User: Which surface of the target, an SgcJ/EcaC family oxidoreductase from Gemmatimonadales bacterium, does this nanobody cover?

Target: MAGLRRVSMLGIMVFAMSGACRPKDGPPPDQSAPSGLSPADEARIRSVDSAFMAAANAGDAEAVAAVYADDGALLAPNLPPQKGRDAIKAFWGGFLDVYTVRFEVASDTIEGRGDLAYNQGRYRFSAVPKAKGAPGVADEGKFIEILRKQPDGSWKYVLDMYSSNLALQH

Starting nanobody: EVQLVESGGGLVQPGGSLRLSCAASGGTFGIAFFGWFRQAPGKEREFVAAIATSNGNTAYADSVKGRFTISADNSKNTAYLQMNSLKPEDTAVYYCAKGFIGRWYDWGQGTLVTVSS

Computed backbone of the complex, before any changes:
Amino acid sequence: MAGLRRVSMLGIMVFAMSGACRPKDGPPPDQSAPSGLSPADEARIRSVDSAFMAAANAGDAEAVAAVYADDGALLAPNLPPQKGRDAIKAFWGGFLDVYTVRFEVASDTIEGRGDLAYNQGRYRFSAVPKAKGAPGVADEGKFIEILRKQPDGSWKYVLDMYSSNLALQH
Amino acid sequence: EVQLVESGGGLVQPGGSLRLSCAASGGTFGIAFFGWFRQAPGKEREFVAAIATSNGNTAYADSVKGRFTISADNSKNTAYLQMNSLKPEDTAVYYCAKGFIGRWYDWGQGTLVTVSS
């Protein structure tokens, strides 16, 4: 299927079109070397962030850790890397056991090739202590996640780095 | 308004031990993470150790692994730093902080540890 690029050198290049022309019997359009992700893979990558938010907002550290690859790493500010799902679960569990949270995550840029992608974006959250009478906390910042496509076609975080926009209080 | 008060600093000989305490007051809820930091004269404040109070997960700076142990007593809202095999380079003001997910705030005023002959 396709209409051909054809213009007098200024013609119109669109392939869903009526048919001045379509590809002759040449090579197919270059679908084997995309400069970015397929729409399906991009949607799957966005859904990893959605799964993270849903799990965190439900207070479910095991489900949060499940969006990371088995060998994934969480690169939180001011702490050593948390490597592997068990360490990542313990990290998020320490926070989610004490606070009811509302995480919001928004992607700014998603790009990738083959089975590797990055997702750079912004986050914010508010958190209310489960214990009565304590003040809530909030944060906002930016992140970059490196994701790898799994054998089953899903995507998982292999690196997850974030940095607060808020100044440290000293 | 949570206040953090460090105690247990002092003068100790190389190879000796000290136990620092960080007591939290002014709040009615558990602290998600306690952290210990230190600052030697003329240097930046650096991370020493952290503990998640709900599940006991810990993290340590490489320079203190195997020598220092962080712990918490949730019933007292208190964290401890057991410092063994102390070296002169451990000399610093030690600060306790409350934090979550890598963001630290609500700092104590510090307790001085001096390791010297």
């Amino acid at each position: 299927m396709a209409g051909l690029r054809r213009v007098s050198m200024l013609g119109i290049m669109v392939f869903a079109m009526s048919g001045a022309c379509r590809p002759k019997d040449g090579p197919p359009p270059d679908q084997s070397a995309p400069s970015g992700l397929s729409p399906a893979d991009e949607a799957r990558i966005r859904s990893v962030d959605s799964a993270f938010m849903a799990a965190a907002n439900a207070g479910d550290a095991e489900a949060v850790a499940a969006v990371y690859a088995d060998d994934g790493a969480l690169l939180a500010p001011n702490l050593p890397p948390q490597k592997g799902r068990d360490a990542i679960k313990a990290f998020w569990g320490g926070f989610l056991d004490v606070y009811t949270v509302r995480f919001e995550v928004a992607s700014d840029t998603i790009e990738g090739r083959g089975d590797l992608a990055y997702n750079q974006g912004r986050y914010r959250f508010s958190a209310v202590p489960k214990a009565k009478g304590a003040p809530g906390v909030a944060d906002e910042g930016k992140f970059i996640e490196i994701l790898r496509k799994q054998p089953d076609g899903s995507w998982k975080y292999v690196l997850d780095m974030y940095s607060s926009n808020l100044a440290l209080q000293h | 308004e949570v206040q953090l008060v460090e105690s247990g600093g002092g003068l100790v000989q190389p190879g000796g031990s000290l136990r620092l305490s960080c007591a939290a007051s002014g709040g009615t809820f558990g602290i998600a993470f306690f952290g210990w930091f230190r600052q030697a004269p003329g240097k930046e404040r650096e991370f020493v150790a952290a503990i998640a109070t709900s599940n006991g997960n810990t993290a340590y700076a490489d320079s203190v692994k195997g020598r220092f142990t962080i712990s918490a007593d949730n019933s007292k809202n208190t964290a401890y730093l057991q410092m063994n095999s102390l070296k002169p380079e451990d000399t610093a003001v030690y600060y306790c902080a409350k934090g979550f997910i890598g963001r630290w705030y609500d700092w104590g005023q510090g307790t001085l540890v001096t390791v010297s002959s």

Reply: It covers a helix around F91 and F95, neighbouring strands, and loops bearing N78 and L166. Numbering is sequential along each chain. All structures and binding outcomes here are computed, and none is measured. Each trial changes the template, the best design so far, which is replaced only when beaten.

User: Binder CDR1 residue T28 hydrogen-bonds to target K132's backbone, G30 grazes V98, and F33 lies against G94 and F95. Are T28Q, G30E and F33G favourable together?

Reply: No, they are predicted to be very unfavourable, and no reliable pose emerges. Stripping an aromatic ring from the helix contact may contribute.

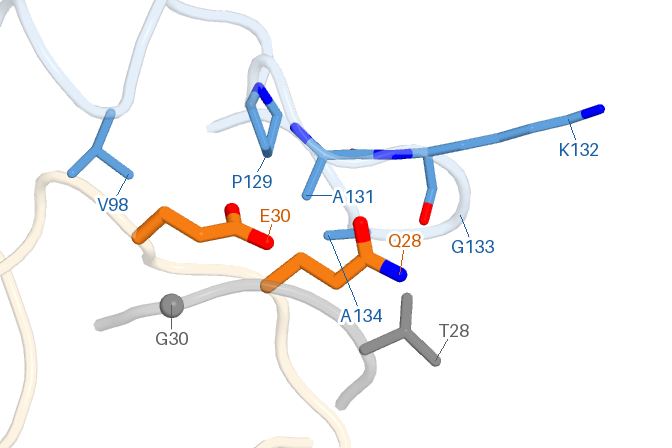
G30E and T28Q near target V98 and K132, with old side chains gray, new ones orange and target residues blue. Dashes in these pictures mark polar contacts in a single prediction; a bond that most other predictions lack is treated as absent in the text.

User: Binder A32 touches target V98 and Y99. In CDR3, I101 nestles among target F91, W92, F95 and F125, its backbone hydrogen-bonding to Y162. Would an A32N, I101L variant beat the template?

Reply: Probably not; it is predicted to fall far short, with no convincing placement. The contacts don't explain why.

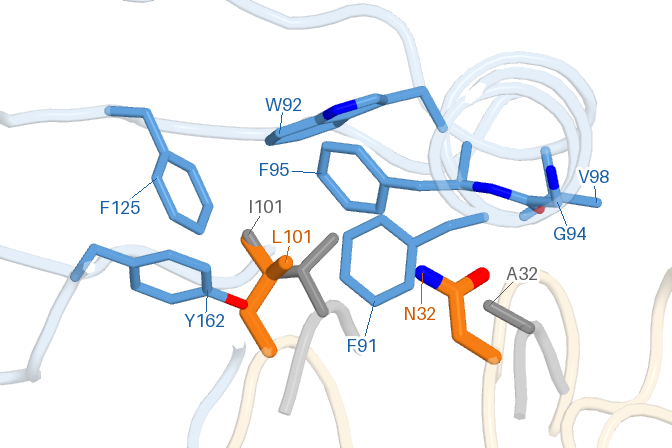
I101L and A32N with target F91, F95 and V98.

User: Binder N55, in CDR2, hydrogen-bonds to target A90's backbone. What's the likely effect of N55D with I101V in that aromatic pocket?

Reply: Likely a large loss in binding, and the pose becomes uncertain. Aspartate cannot donate a side-chain hydrogen bond, and valine may underfill the pocket.

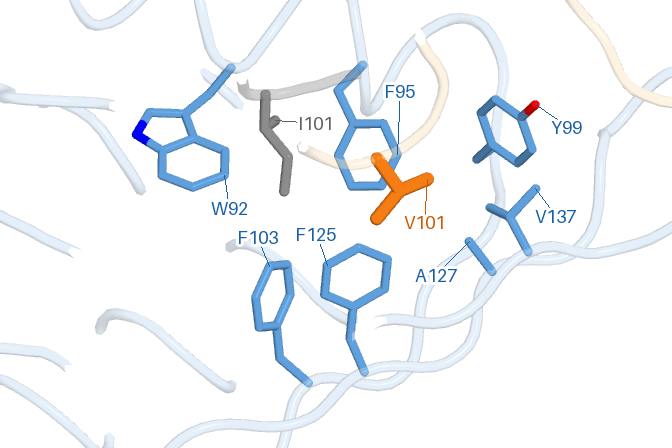
I101V with target W92, F95 and F125.

User: Binder F33 rests on the target helix, A52 brushes G94, and F100 contacts F95 and V137. Do F33W, A52S and F100V make a better binder?

Reply: Yes, by prediction, and this becomes the template. W33 lightly touches target F91, S52 still brushes G94, and V100 keeps both partners, suggesting that a ring is unnecessary there. Binder I31 gains target V98 and P129, and F37 gains N78, while A32 loses its contacts and S54 its hydrogen bond to target D97. The binder may settle more comfortably, but no single change can take credit.

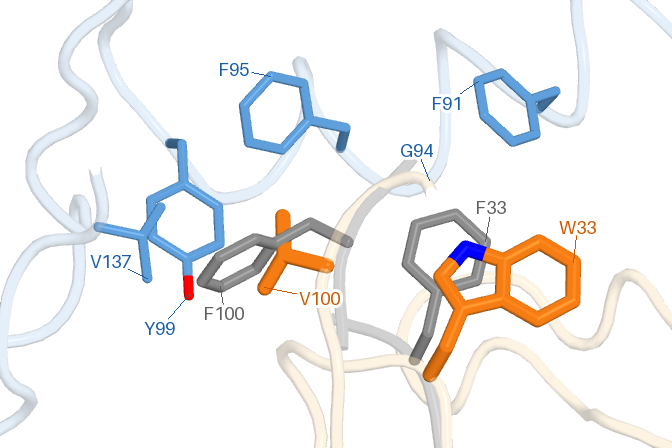
F100V and F33W with target F91, F95 and V137.

User: Binder A59 touches target P80, I101 occupies the pocket, and G102's backbone hydrogen-bonds to target N78. Is the template improved by A59G, I101V and G102M?

Reply: It appears not; predicted binding worsens sharply, without a dependable pose. Two changes trim nonpolar contacts, while methionine may crowd a spot that suits glycine.

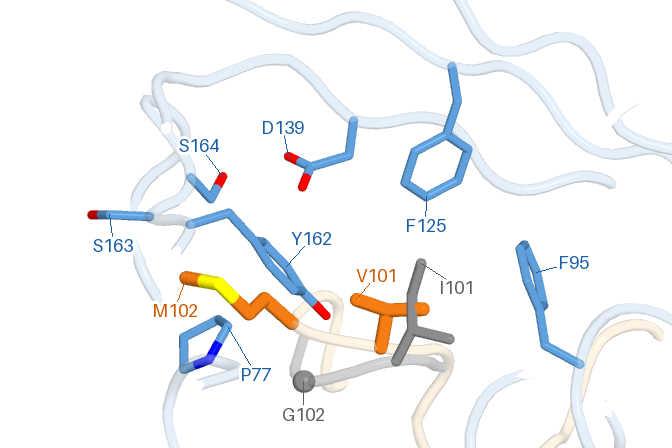
I101V and G102M with target P77, F95 and Y162.

User: Binder N55 bonds to the target helix, and R103 lies along D139, S164 and L166. After N55V and R103Q, is binding more or less avid?

Reply: Much less avid, the predictions suggest, with no settled pose. Valine cannot make asparagine's hydrogen bond, and glutamine removes a positive charge beside acidic D139; either could matter.

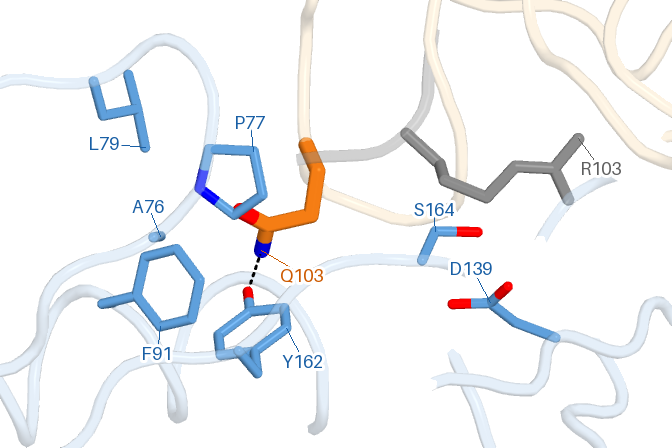
R103Q with target D139, Y162 and S164.

User: Is it favourable to pair R103K, at that same site, with Y105H, where the binder's tyrosine touches target V137?

Reply: No, it is predicted to be strongly unfavourable, and placement is unreliable. Keeping the charge is not enough in this pair. Arginine's shape may count, or histidine may cover V137 poorly.

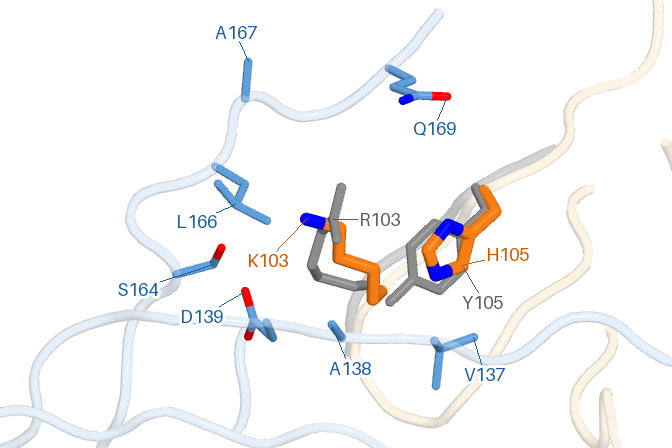
R103K and Y105H with target V137, D139 and L166.

User: Binder I31 contacts target V98, Y99 and P129, W33 skims F91, and I101 sits in the pocket. If built, would I31L, W33F and I101F outdo the template?

Reply: Probably not; the variant is expected to trail badly and has no trustworthy pose. A rigid ring at 101 may fit the pocket awkwardly.

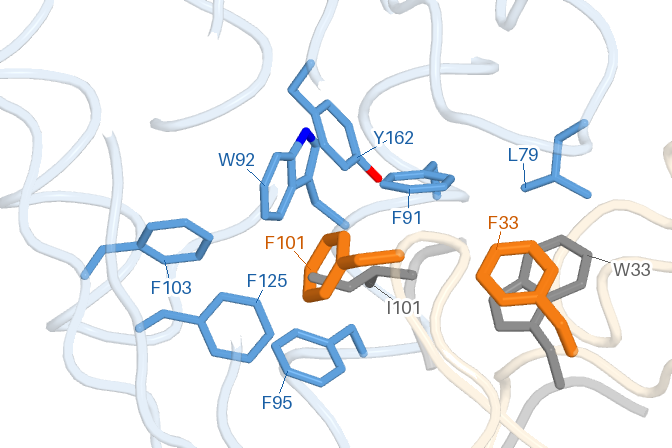
I101F and W33F with target F91, W92 and F95.

User: Binder I31 lies by target V98, V100 touches F95 and V137, and Y105 also meets V137. What should I31F, V100L and Y105L do?

Reply: A large loss in binding is likely, with no clear docking position. All three new side chains are hydrophobic, so shape may be the difficulty.

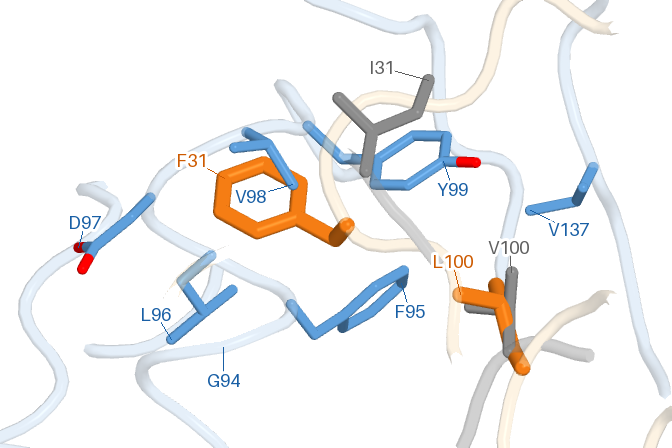
I31F and V100L with target F95, V98 and V137.

User: Binder I31 has its V98, Y99 and P129 contacts, and I101 its four aromatic neighbours. Do I31V and I101F make a better binder?

Reply: No, a much worse one in the predictions, although a pose forms. V31 gives up the packing for a backbone hydrogen bond to target Y99. F101 keeps the pocket contacts and also presses on target F103 and Y162. Extra contacts need not help, and the ring may be too bulky.

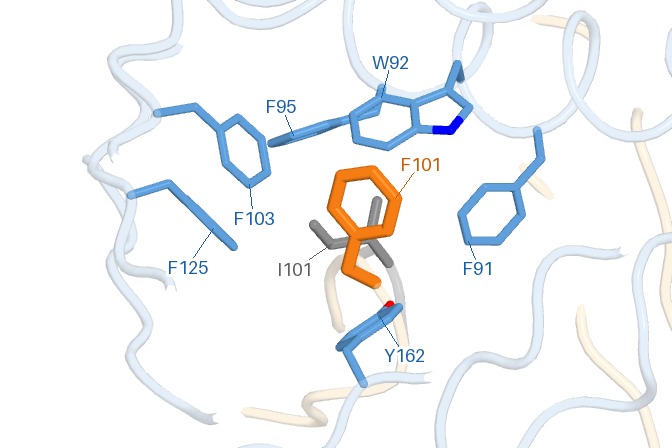
I101F with target F95, F103 and Y162.

User: Binder G102 bonds through its backbone to target N78, which W104 also touches. Is the template improved by G102R and W104F?

Reply: It appears not; modelled binding drops steeply, and the pose is unresolved. Arginine may lack room, or restrict a backbone shape that glycine allows.

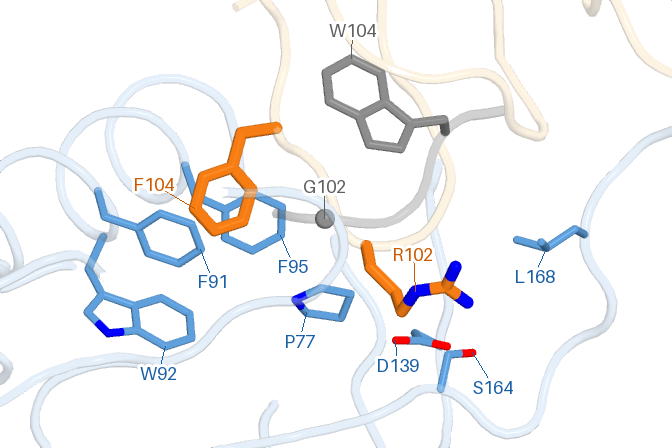
G102R and W104F with target P77, F91 and D139.

User: With binder I101 in the pocket and W104 against target N78, do I101L and W104F make binding more or less avid?

Reply: Far more avid, by prediction, so both enter the template. L101 keeps all four aromatic partners and the backbone bond to target Y162. F104 reaches target L79 as well as N78, and binder S54 now rests against G94. Leucine's branching and the smaller ring may fit more snugly. Each change has appeared in a losing combination, so context evidently matters.

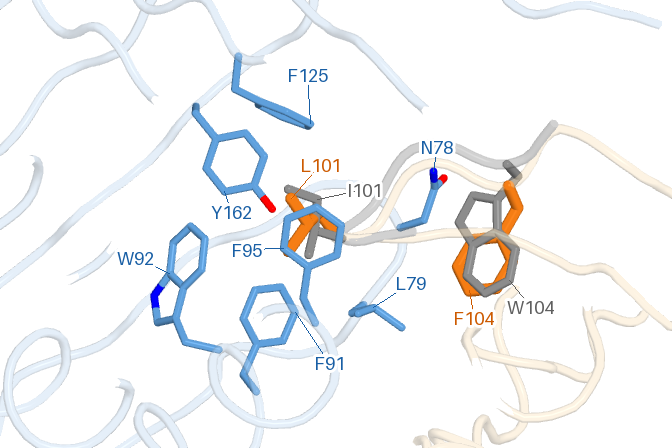
I101L and W104F with target N78, L79 and F95.

User: Binder T28 grazes target A134 and P135. S54 and N55 hydrogen-bond to the backbone of G94 and A90 respectively; both touch G94, and S54 also V98. Are T28V, S54G and N55H favourable?

Reply: No, the predicted loss is large. V28 meets target A131 and A134, and H55 hydrogen-bonds to G93, G94 and D97, but G54 holds no lasting contact. Binder I31, V100 and R103 lose target P129, V137 and S164 respectively. The new bonds may come at the expense of the wider fit.

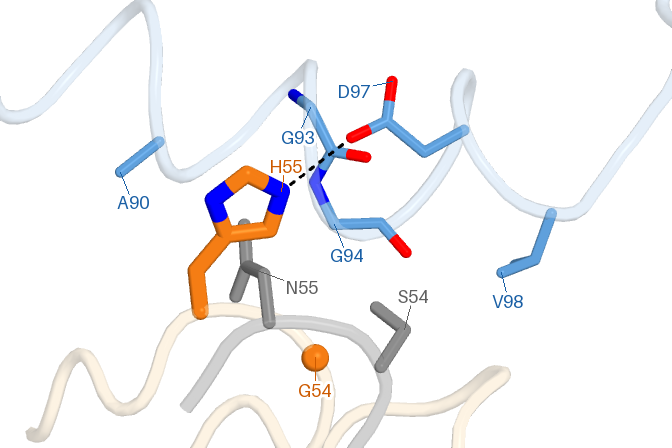
N55H and S54G with target A90, G94 and D97.

User: Binder I31 adjoins target V98, A59 touches P80, and G102 bonds to N78. Would I31F, A59W and G102E together beat the template?

Reply: Probably not; they are computed to fall far behind, with no credible pose. All three add bulk, possibly more than these sites accept.

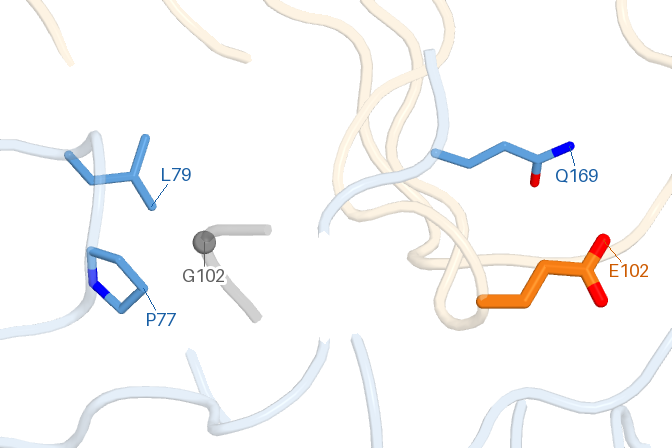
G102E with target P77, L79 and Q169.

User: Binder I31 packs against target V98, Y99 and P129, while A32 has no stable contact. What's the likely effect of I31L and A32N?

Reply: Likely a gain in binding, and both are carried forward. L31 trades the packing for a backbone hydrogen bond to target Y99. N32 bonds to G94's backbone and touches V98, which binder S54 releases. Binder R103 adds a bond to target L166's backbone. Asparagine may help anchor the helix, though its earlier loss alongside I101L suggests that it depends on its surroundings.

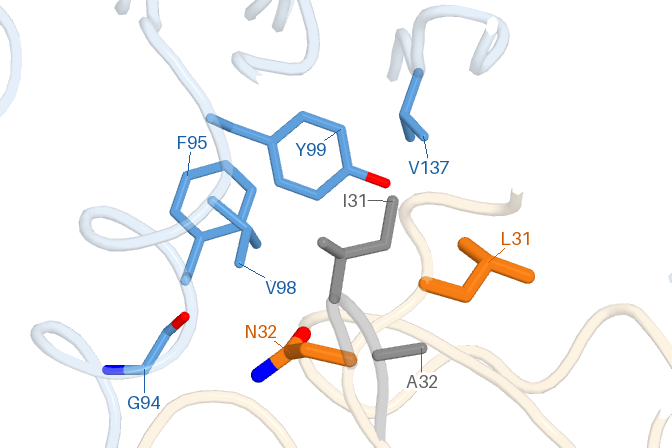
I31L and A32N with target G94, V98 and Y99.

User: Binder A59 rests on target P80, and L101 fills the aromatic pocket. Do A59I and L101S make a better binder?

Reply: No, a far worse one is predicted, with no secure pose. Small, polar serine probably leaves the hydrophobic pocket unfilled, and isoleucine may crowd P80.

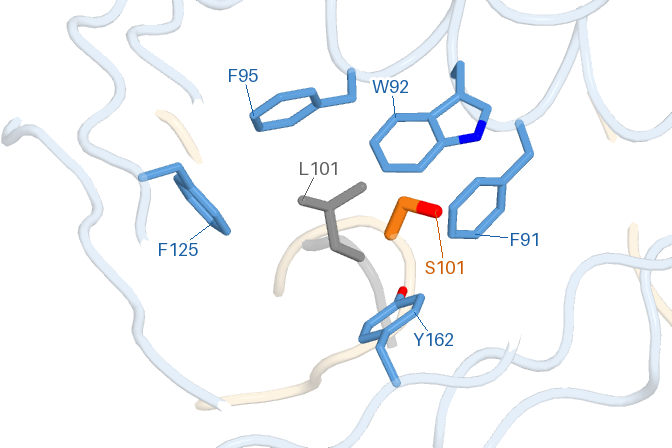
L101S with target F91, W92, F95 and F125.

User: Which design is best overall?

Reply: The one carrying I31L, A32N, F33W, A52S, F100V, I101L and W104F. It is predicted to bind far better than the start, with a confidently modelled interface.

Final nanobody: EVQLVESGGGLVQPGGSLRLSCAASGGTFGLNWFGWFRQAPGKEREFVAAISTSNGNTAYADSVKGRFTISADNSKNTAYLQMNSLKPEDTAVYYCAKGVLGRFYDWGQGTLVTVSS

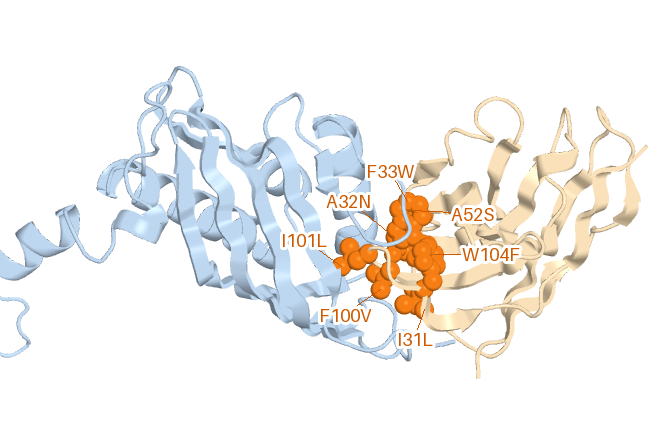
The final complex, target pale blue and binder pale orange, with side chains that differ from the start as orange spheres.

User: What does this target want from a binder?

Reply: The predictions favor a medium-sized aliphatic side chain at binder 101, leucine in the best design, within the pocket of target F91, W92, F95 and F125. Around it they favor valine at 100 against target F95 and V137, glycine at 102 bonding to N78, arginine at 103 forming a salt bridge with D139, and phenylalanine at 104 over N78 and L79.

Along the target helix, they favor small polar side chains that hydrogen-bond to backbone, namely binder N32, S54 and N55, with W33 against target F91. Binder G30 and L31 make backbone bonds to target Y99, while F47 and a small A59 cover P80.

They argue against valine, serine or phenylalanine at 101, extra bulk at 59, and replacing G102, R103 or N55. Every trial combines changes, so these preferences are inferences from combinations.